Mutating a nanobody against a viral dioxygenase

The target is an Fe2OG dioxygenase domain-containing protein from Kyanoviridae, and the sequence shown may be just one domain of it.

Target sequence: MIHDPEFSELIAKMQEKVGAKECYRARCDMTLYNPKGYRHDFHTDAKQPHRVCIYYVNDSDGDTIIMGEDNSIHRVTPKANKMITFNGKHLHTGHSPQLHKCRILINANYSLN

Starting nanobody: QVQLQESGGGLVQAGGSLRLSCATSTHLKSSYTVAWFRQAPGKEREFVAVLEFGEGITDYANSVKNRFTISRDNAKNTVYLQMNSLKPEDTAVYYCAAMRLVIIVTDSDDFDNWGQGTQVTVSS

Folding the sequences together gives this model.
């Protein structure tokens, strides 16, 4: 279970790691098991320029899917304590897990420096 | 598909330095990420360092932080790993890996292109 102090400490640690001056927002997302494998629509988190950091709380098969500038598709498998970061201009989405109960992650948006 | 070739490995005394190179078959524009991994005999491949080409953000395994530096030379299509203060436990085959996305990841399963590896041996 993530406590508020642990959440705040993680957001600050990720901010320091990417050298960002400002955190625009942060949230914890939970996606539940779906045997049919629902995928959300591709999106960006904000219209303003930003950096995305995602920290995975648990192992899951609900992949994060990121579209490259050449429309290539890249999948990132959630693993506990794994962090990724990318420029927020990339369209991305998540897939519901088909083999795990849930997919829990922390998503933060930071300033670009 | 981009091809990667590591070079610069060899035998070095503990406390010494070595620079590995990862040459690419074509220029890797700002849309790539390159990382170094290493594997000692009988052990799993482990993350060493990563550089994303967009903003130049890097990350390092704790075991090599402040001793190793990842960098690139845009003109030469080459990514380097400068290894200082080498220890016997740094002995491994070193691999470079790449993916066509500007992203910091440290999991070998997320990389889709790999070099053949170069041996680094650090003697006591």
């Amino acid at each position: 279970m993530i406590h508020d102090p642990e959440f705040s400490e993680l957001i600050a640690k990720m901010q320091e790691k990417v050298g960002a001056k400002e955190c625009y927002r942060a949230r914890c997302d939970m996606t539940l098991y779906n045997p049919k494998g629902y995928r959300h629509d591709f999106h960006t988190d904000a219209k303003q320029p930003h950096r995305v950091c995602i920290y995975y709380v648990n192992d899951s098969d609900g992949d994060t899917i990121i579209m490259g500038e050449d429309n290539s598709i890249h999948r990132v498998t959630p693993k506990a304590n794994k962090m990724i970061t990318f420029n927020g201009k990339h369209l991305h989405t998540g897939h519901s897990p088909q083999l795990h109960k849930c997919r829990i992650l922390i998503n933060a948006n930071y300033s670009l420096n | 598909q981009v091809q990667l070739q590591e070079s610069g490995g060899g035998l070095v005394q503990a406390g010494g330095s070595l620079r590995l190179s990862c040459a690419t078959s074509t220029h890797l524009k700002s849309s790539y990420t390159v990382a170094w991994f290493r594997q000692a005999p009988g052990k799993e491949r482990e993350f060493v360092a990563v550089l994303e080409f967009g903003e130049g953000i890097t990350d390092y395994a704790n075991s090599v932080k402040n001793r190793f530096t990842i960098s690139r030379d845009n003109a030469k299509n080459t990514v380097y790993l400068q290894m200082n203060s080498l220890k016997p436990e740094d002995t491994a085959v070193y691999y470079c890996a790449a993916m066509r996305l500007v992203i910091i990841v440290t999991d070998s399963d997320d990389f889709d292109n790999w070099g053949q590896g170069t041996q680094v041996t650090v003697s006591s």

The site consists mostly of target strands, which carry the hydrophobic I66, I84 and F86 along with R51, H74, K82 and T85. Target loops add D70 and K79, and a helix adds K17. Residues are numbered sequentially along each chain, without an antibody numbering scheme.

All structures and effects here are model predictions, and none has been checked by experiment. Each round mutates the nanobody and compares the result with the parent, the best design so far.

1. Q: Binder I57 in CDR2 rests against target R51, and binder D110 in CDR3 forms a salt bridge with target K82. What follows from I to Y at position 57 with D to R at position 110? A: The calculation strongly disfavors the pair, and the parent stays. The model cannot place the variant reliably. Arginine may repel target K82, but the tyrosine could also contribute.

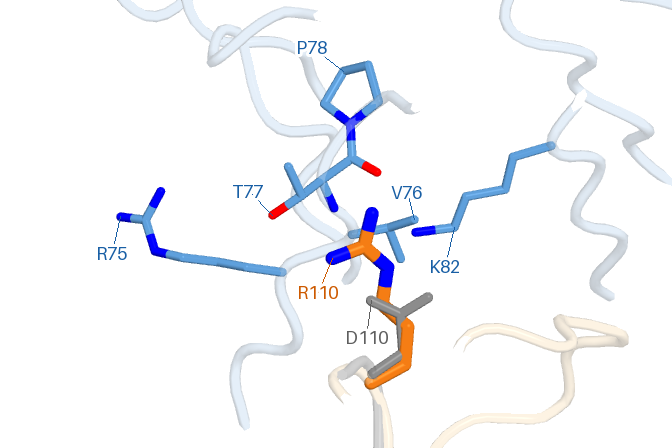
D to R at position 110, laid onto the parent's pose near target R75 and K82, with the old side chain gray, the new one orange and target residues blue. Dashes in these pictures mark polar contacts in a single prediction; some don't hold up in repeat predictions, and the text doesn't count them.

2. Q: Binder D59 in CDR2 pairs with target K17, and binder I103 in CDR3 lies on target I84 and F86. How does D to K at position 59 fare with I to V at position 103? A: The predicted effect is negative, so neither is kept. No dependable binding geometry emerges. Lysine would face a like charge and valine would cover less hydrophobic surface, so either could be responsible.

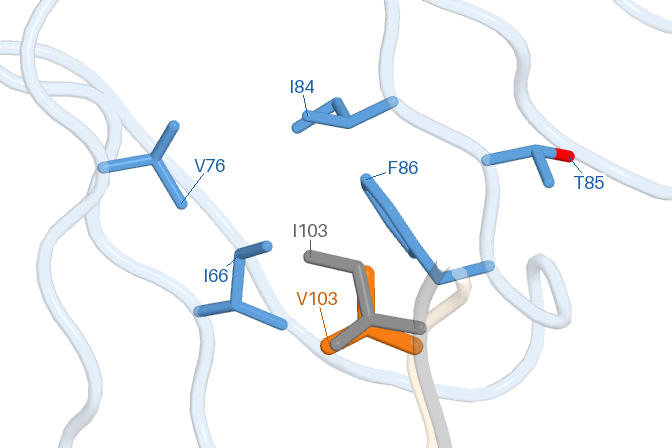
I to V at position 103, with target I66, I84 and F86.

3. Q: Binder V105 in CDR3 sits against target I84. What does V to T at position 105 do? A: It brings a predicted gain and enters the parent. Threonine only grazes target K82, M83 and I84. It keeps valine's branched shape while adding a hydroxyl, which may suit a partly exposed spot beside a lysine.

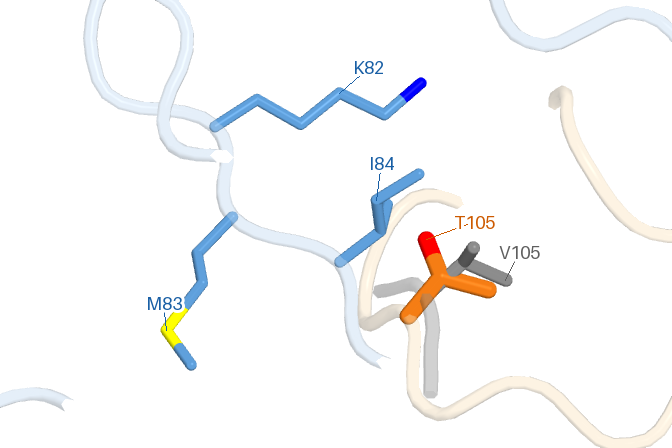
V to T at position 105, with target K82, M83 and I84.

4. Q: In CDR3, binder V102 brushes target T85, F86 and N87, while I103 lies on target I84 and F86. What comes of V to G at position 102 with I to Y at position 103? A: The result is a predicted loss, and the parent stands. Tyrosine keeps the old contacts and reaches target I66 and V76, while glycine just skims target F86. Glycine may loosen the loop, though this round cannot separate the mutations.

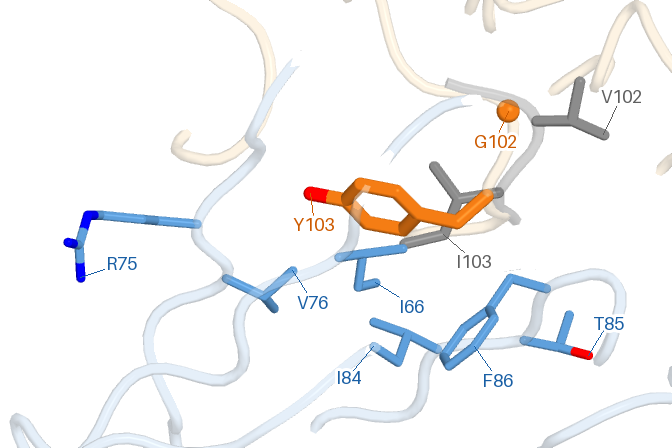
V to G at position 102 and I to Y at position 103, with target I66, V76, I84 and F86.

5. Q: Binder T105 grazes target K82, M83 and I84, and binder D109 in CDR3 pairs with target K79. What about T to E at position 105 with D to I at position 109? A: Together they are predicted to be very harmful and are dropped. The variant has no reliable placement. Isoleucine cannot form the salt bridge, and glutamate may sit poorly near target I84, but their shares are unknown.

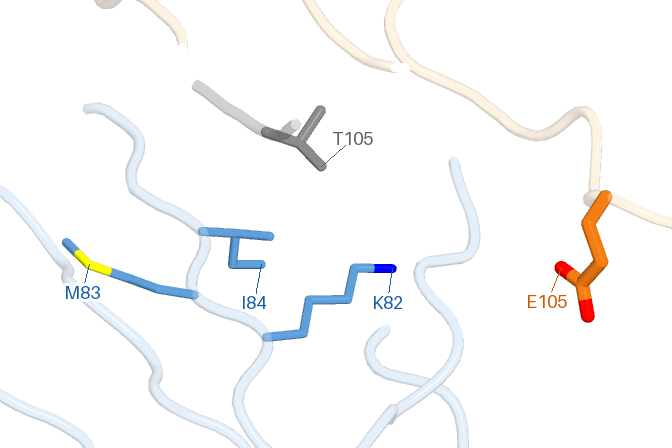
T to E at position 105, laid onto the parent's pose beside target K82, M83 and I84.

6. Q: Binder I103 lies on target I84 and F86. What does I to Y at position 103 do alone? A: It is predicted to be harmless but no real help, so isoleucine stays. The ring adds target I66, H74 and V76. Binder V102 gains target I66 and H74 while binder L101 loses them, so the changes may cancel. This points to glycine as the likely cost in round 4.

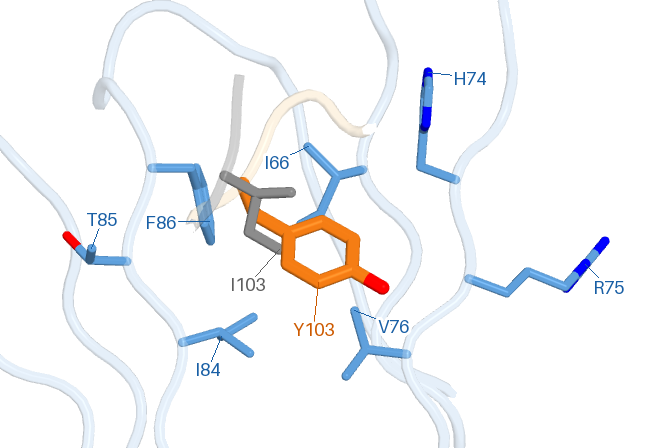
I to Y at position 103, with target I66, H74, V76, I84 and F86.

7. Q: Binder D59 pairs with target K17, and binder I104 in CDR3 leans on target T85 while their backbones hydrogen bond. How does D to E at position 59 fare with I to A at position 104? A: The predicted loss is large, and the parent is retained. The salt bridge and backbone bond survive, but alanine loses the side-chain contact with target T85. That is a plausible cause, although the longer glutamate may matter too.

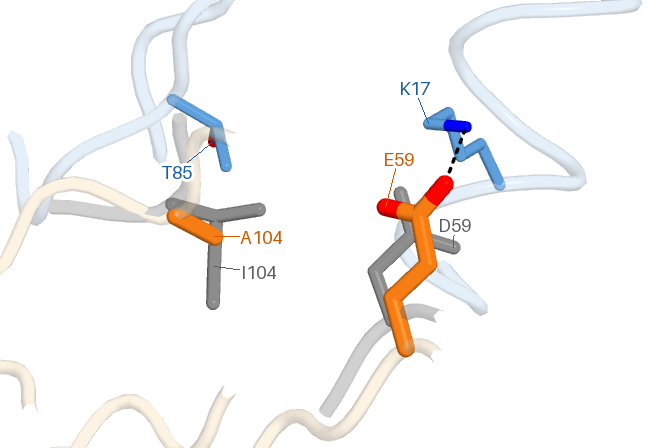
D to E at position 59 and I to A at position 104, with target K17 and T85.

8. Q: Binder D59 pairs with target K17, and binder I103 covers target I84 and F86. What follows from D to I at position 59 with I to R at position 103? A: The predicted effect is strongly negative, so both are discarded. The model finds no trustworthy arrangement. Removing a salt bridge and putting a charge on a hydrophobic patch could each do damage.

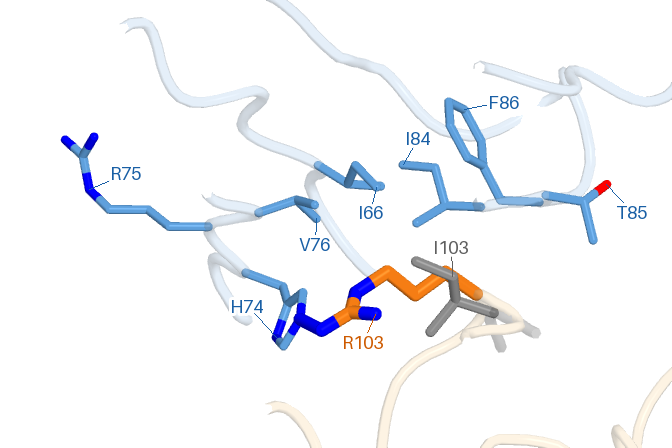
I to R at position 103, with target I66, V76, I84 and F86.

9. Q: Binder V102 brushes target T85, F86 and N87. What does V to N at position 102 do? A: The calculation strongly favors it, and N102 joins the parent. Asparagine makes only glancing contact with target F86 and H90, which does not explain the gain. A small polar residue may suit the loop's shape or exposure.

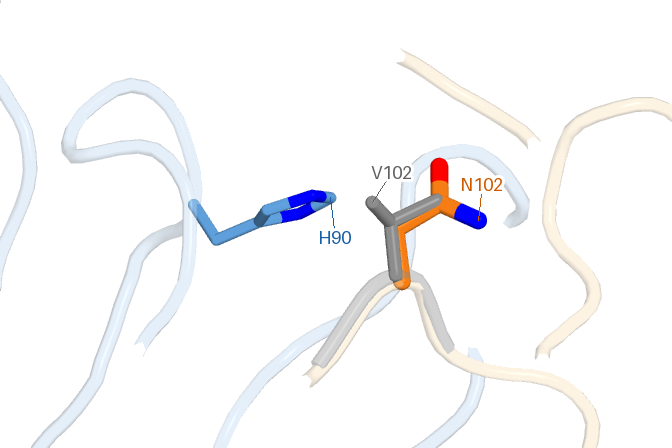
V to N at position 102, with target H90.

10. Q: Binder D110 forms a salt bridge with target K82. What comes of D to S at position 110? A: A large predicted loss leaves the parent in place. Serine only skims target H74 and R75. Despite some new contacts elsewhere, binder E55 and R100 lose their hydrogen bonds to target N87 and H74. As round 1 also suggests, the acid probably helps anchor CDR3.

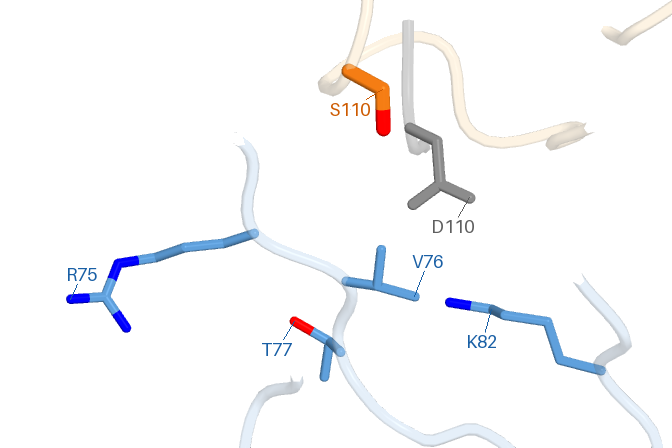
D to S at position 110, with target R75 and K82.

11. Q: Binder N102 lightly touches target F86 and H90. How does N to F at position 102 fare? A: It is predicted to be very harmful, so asparagine remains. The ring lies against target I66, G68, H74 and H90, while binder L101 loses target I66. The added bulk seems to compete with the neighboring leucine.

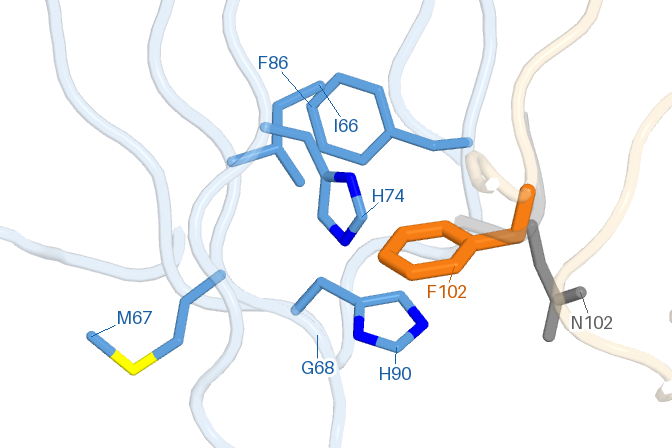
N to F at position 102, with target I66, G68, H74 and H90.

12. Q: Binder D107 in CDR3 touches target K79 and K82 and forms salt bridges with both. What does D to E at position 107 do? A: The calculation disfavors it, and aspartate stays. Glutamate still touches target K82 but forms neither salt bridge. The extra methylene probably carries the charge out of position.

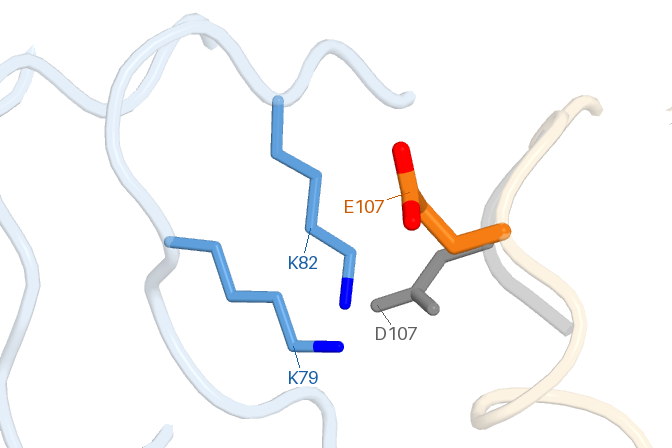
D to E at position 107, with target K79 and K82.

13. Q: Binder L101 in CDR3 nestles against target I66 and H74. What follows from L to W at position 101? A: The predicted effect is strongly negative, and the mutation is dropped. Tryptophan hydrogen bonds to target S72 and lies on target I73 and H74, leaving I66. Binder R100 loses its backbone hydrogen bond to target H74, suggesting that the large ring displaces the loop.

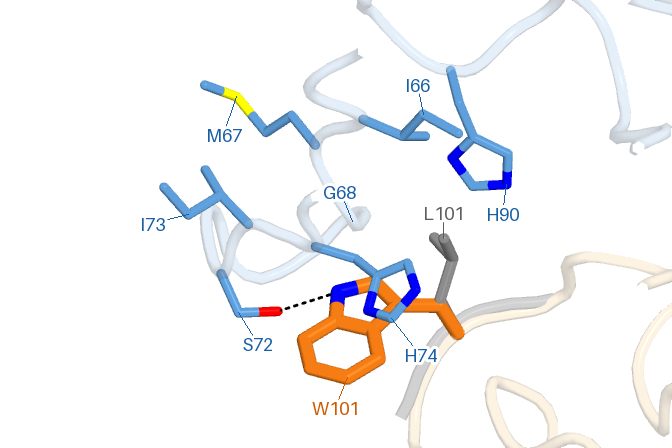
L to W at position 101, with target I66, S72, I73 and H74.

14. Q: Binder E55 in CDR2 pairs with target R51 and hydrogen bonds to target N87. What about E to Y at position 55? A: The predicted loss is large, so glutamate is retained. Tyrosine rests on target N87 and hydrogen bonds to target K89. These neutral contacts apparently cannot replace the salt bridge.

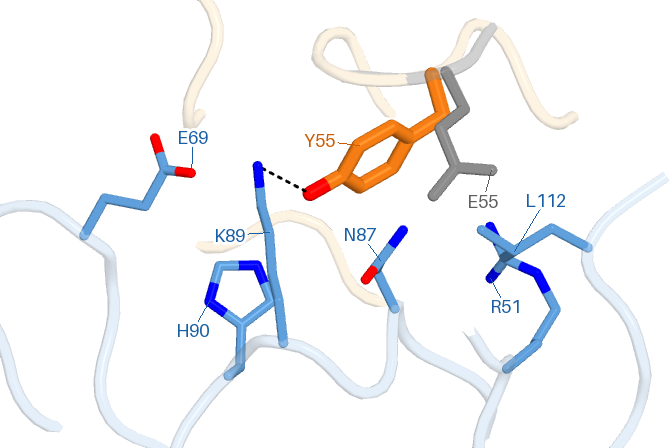
E to Y at position 55, with target R51, N87 and K89.

15. Q: Binder S30 in CDR1 has no lasting target contact, and binder I103 now rests only on target I84. What comes of S to K at position 30 with I to L at position 103? A: The pair is predicted to be helpful, and both enter the parent. Leucine reaches target F86 as well as I84, while lysine makes no consistent contact. Better hydrophobic fit is a plausible reason, but neither mutation is tried alone.

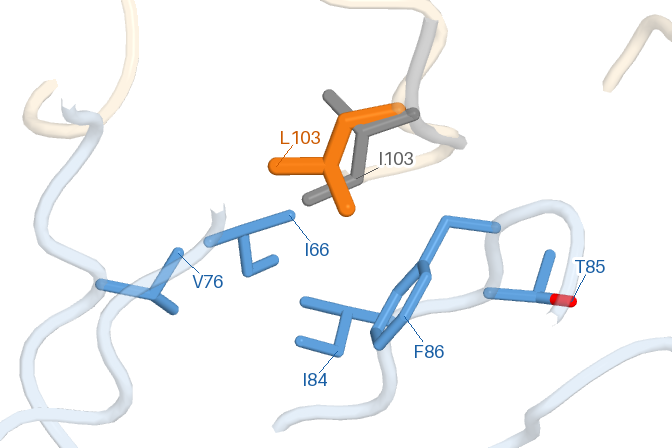
I to L at position 103, with target I84 and F86.

16. Q: Binder L101 sits against target I66 and H74. How does L to R at position 101 fare? A: It is strongly disfavored by the calculation, and leucine stays. Arginine touches target H74 and hydrogen bonds to the backbone of target R75, but the nanobody shifts. CDR1 gains contacts with target E69 and D70, while binder E55 and R100 lose their salt bridges to target R51 and D70. As with tryptophan, a longer side chain seems unable to fill leucine's place on target I66.

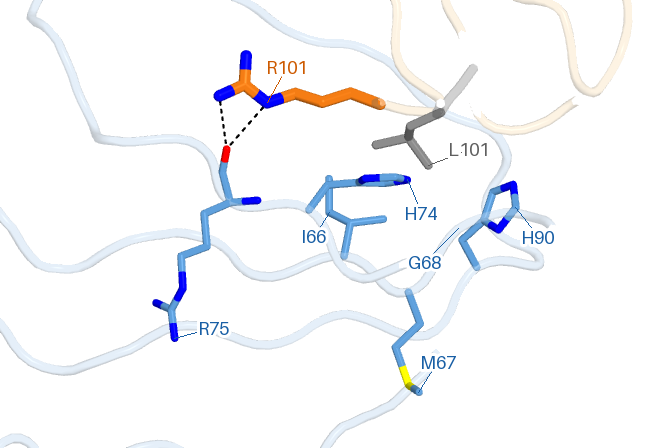
L to R at position 101, with target I66, H74 and R75.

17. Q: Binder I57 rests against target R51. What does I to L at position 57 do? A: The predicted effect is neutral, and the parent is unchanged. Leucine makes the same contact, so the exact branching probably matters little here.

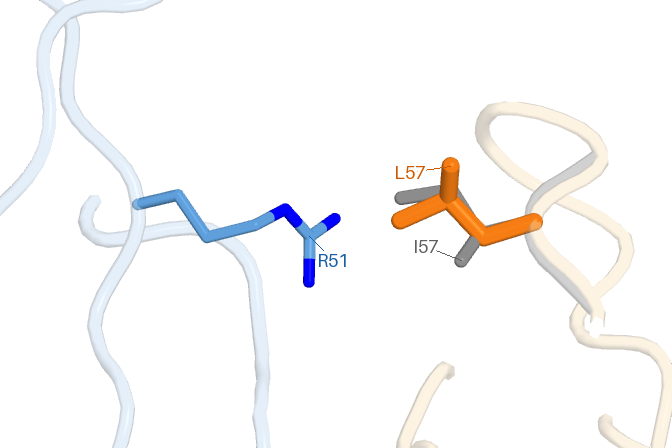
I to L at position 57, with target R51.

18. Q: Binder T105 grazes target K82, M83 and I84. What follows from T to Y at position 105? A: It is predicted to be very harmful and is set aside. Tyrosine lies on target V76, K82 and I84 and hydrogen bonds to K82. However, binder D107 no longer fits closely against target K79 and K82, and binder R100 loses its backbone bond to target H74. The ring probably crowds the loop out of place.

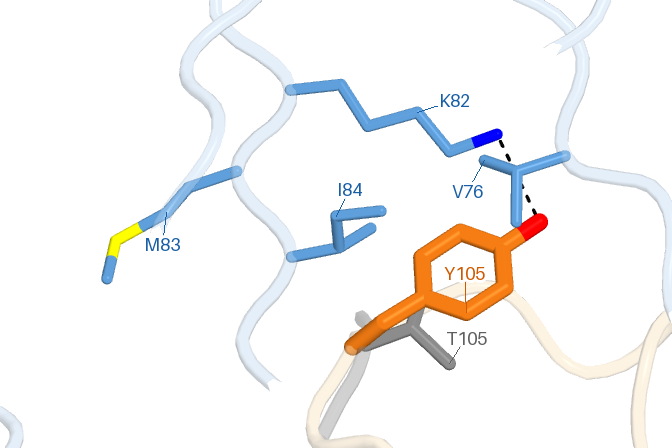
T to Y at position 105, with target V76, K82 and I84.

19. Q: Binder N102 now brushes target T85 and F86, and binder I104 leans on target T85 with a backbone hydrogen bond. What comes of N to R at position 102 with I to L at position 104? A: The predicted effect is negative, so neither is kept. Leucine preserves the contacts with target T85. Arginine pairs with target E69 but comes near the like charge of target K89. That repulsion or its bulk may be the cost, though leucine is not ruled out.

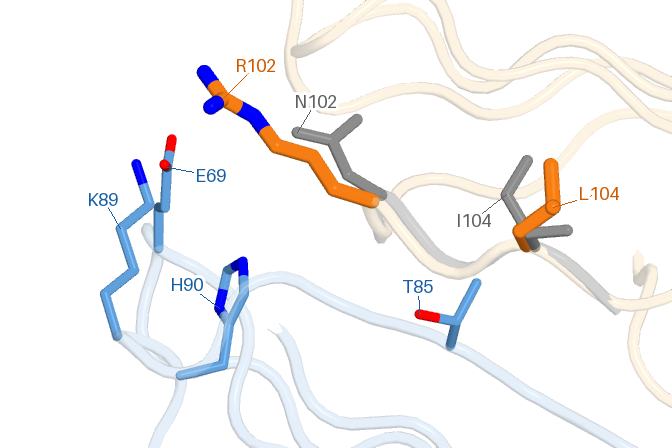
N to R at position 102 and I to L at position 104, with target E69, T85 and K89.

The best design is the parent from round 15, carrying S to K at position 30, V to N at position 102, I to L at position 103 and V to T at position 105. The calculation strongly favors it over the start and models its interface with confidence.

Final nanobody: QVQLQESGGGLVQAGGSLRLSCATSTHLKKSYTVAWFRQAPGKEREFVAVLEFGEGITDYANSVKNRFTISRDNAKNTVYLQMNSLKPEDTAVYYCAAMRLNLITTDSDDFDNWGQGTQVTVSS

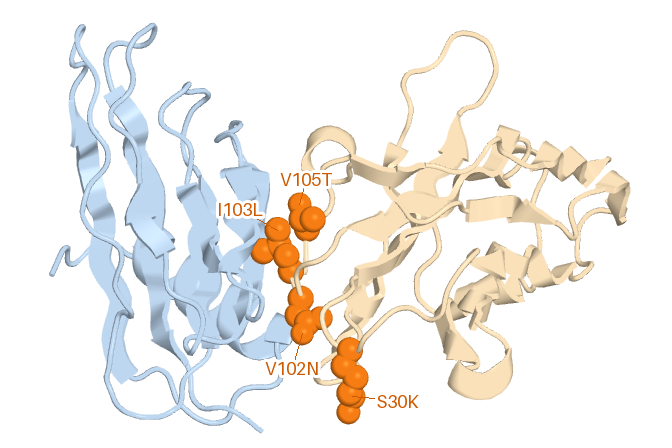
The whole final complex, with the target pale blue, the binder pale orange and side chains that differ from the start as orange spheres.

For this target, the predictions favor a CDR3 with a medium-sized aliphatic center. Binder L101 covers target I66 and H74, L103 covers target I84 and F86, and I104 leans on target T85 while their backbones hydrogen bond. Small polar residues do best at binder positions 102 and 105.

Around that center, the predictions favor acids facing the target's positive charges: binder E55 at target R51, D107 at target K79 and K82, and D110 at target K82. Binder D59 and D109 pair with target K17 and K79, although both are mutated only alongside other changes. Binder R100 pairs with target D70 and is never varied, and either isoleucine or leucine serves at position 57. The predictions argue against removing the acids, lengthening D107, or placing bulky side chains at positions 101, 102 and 105, even when they add contacts.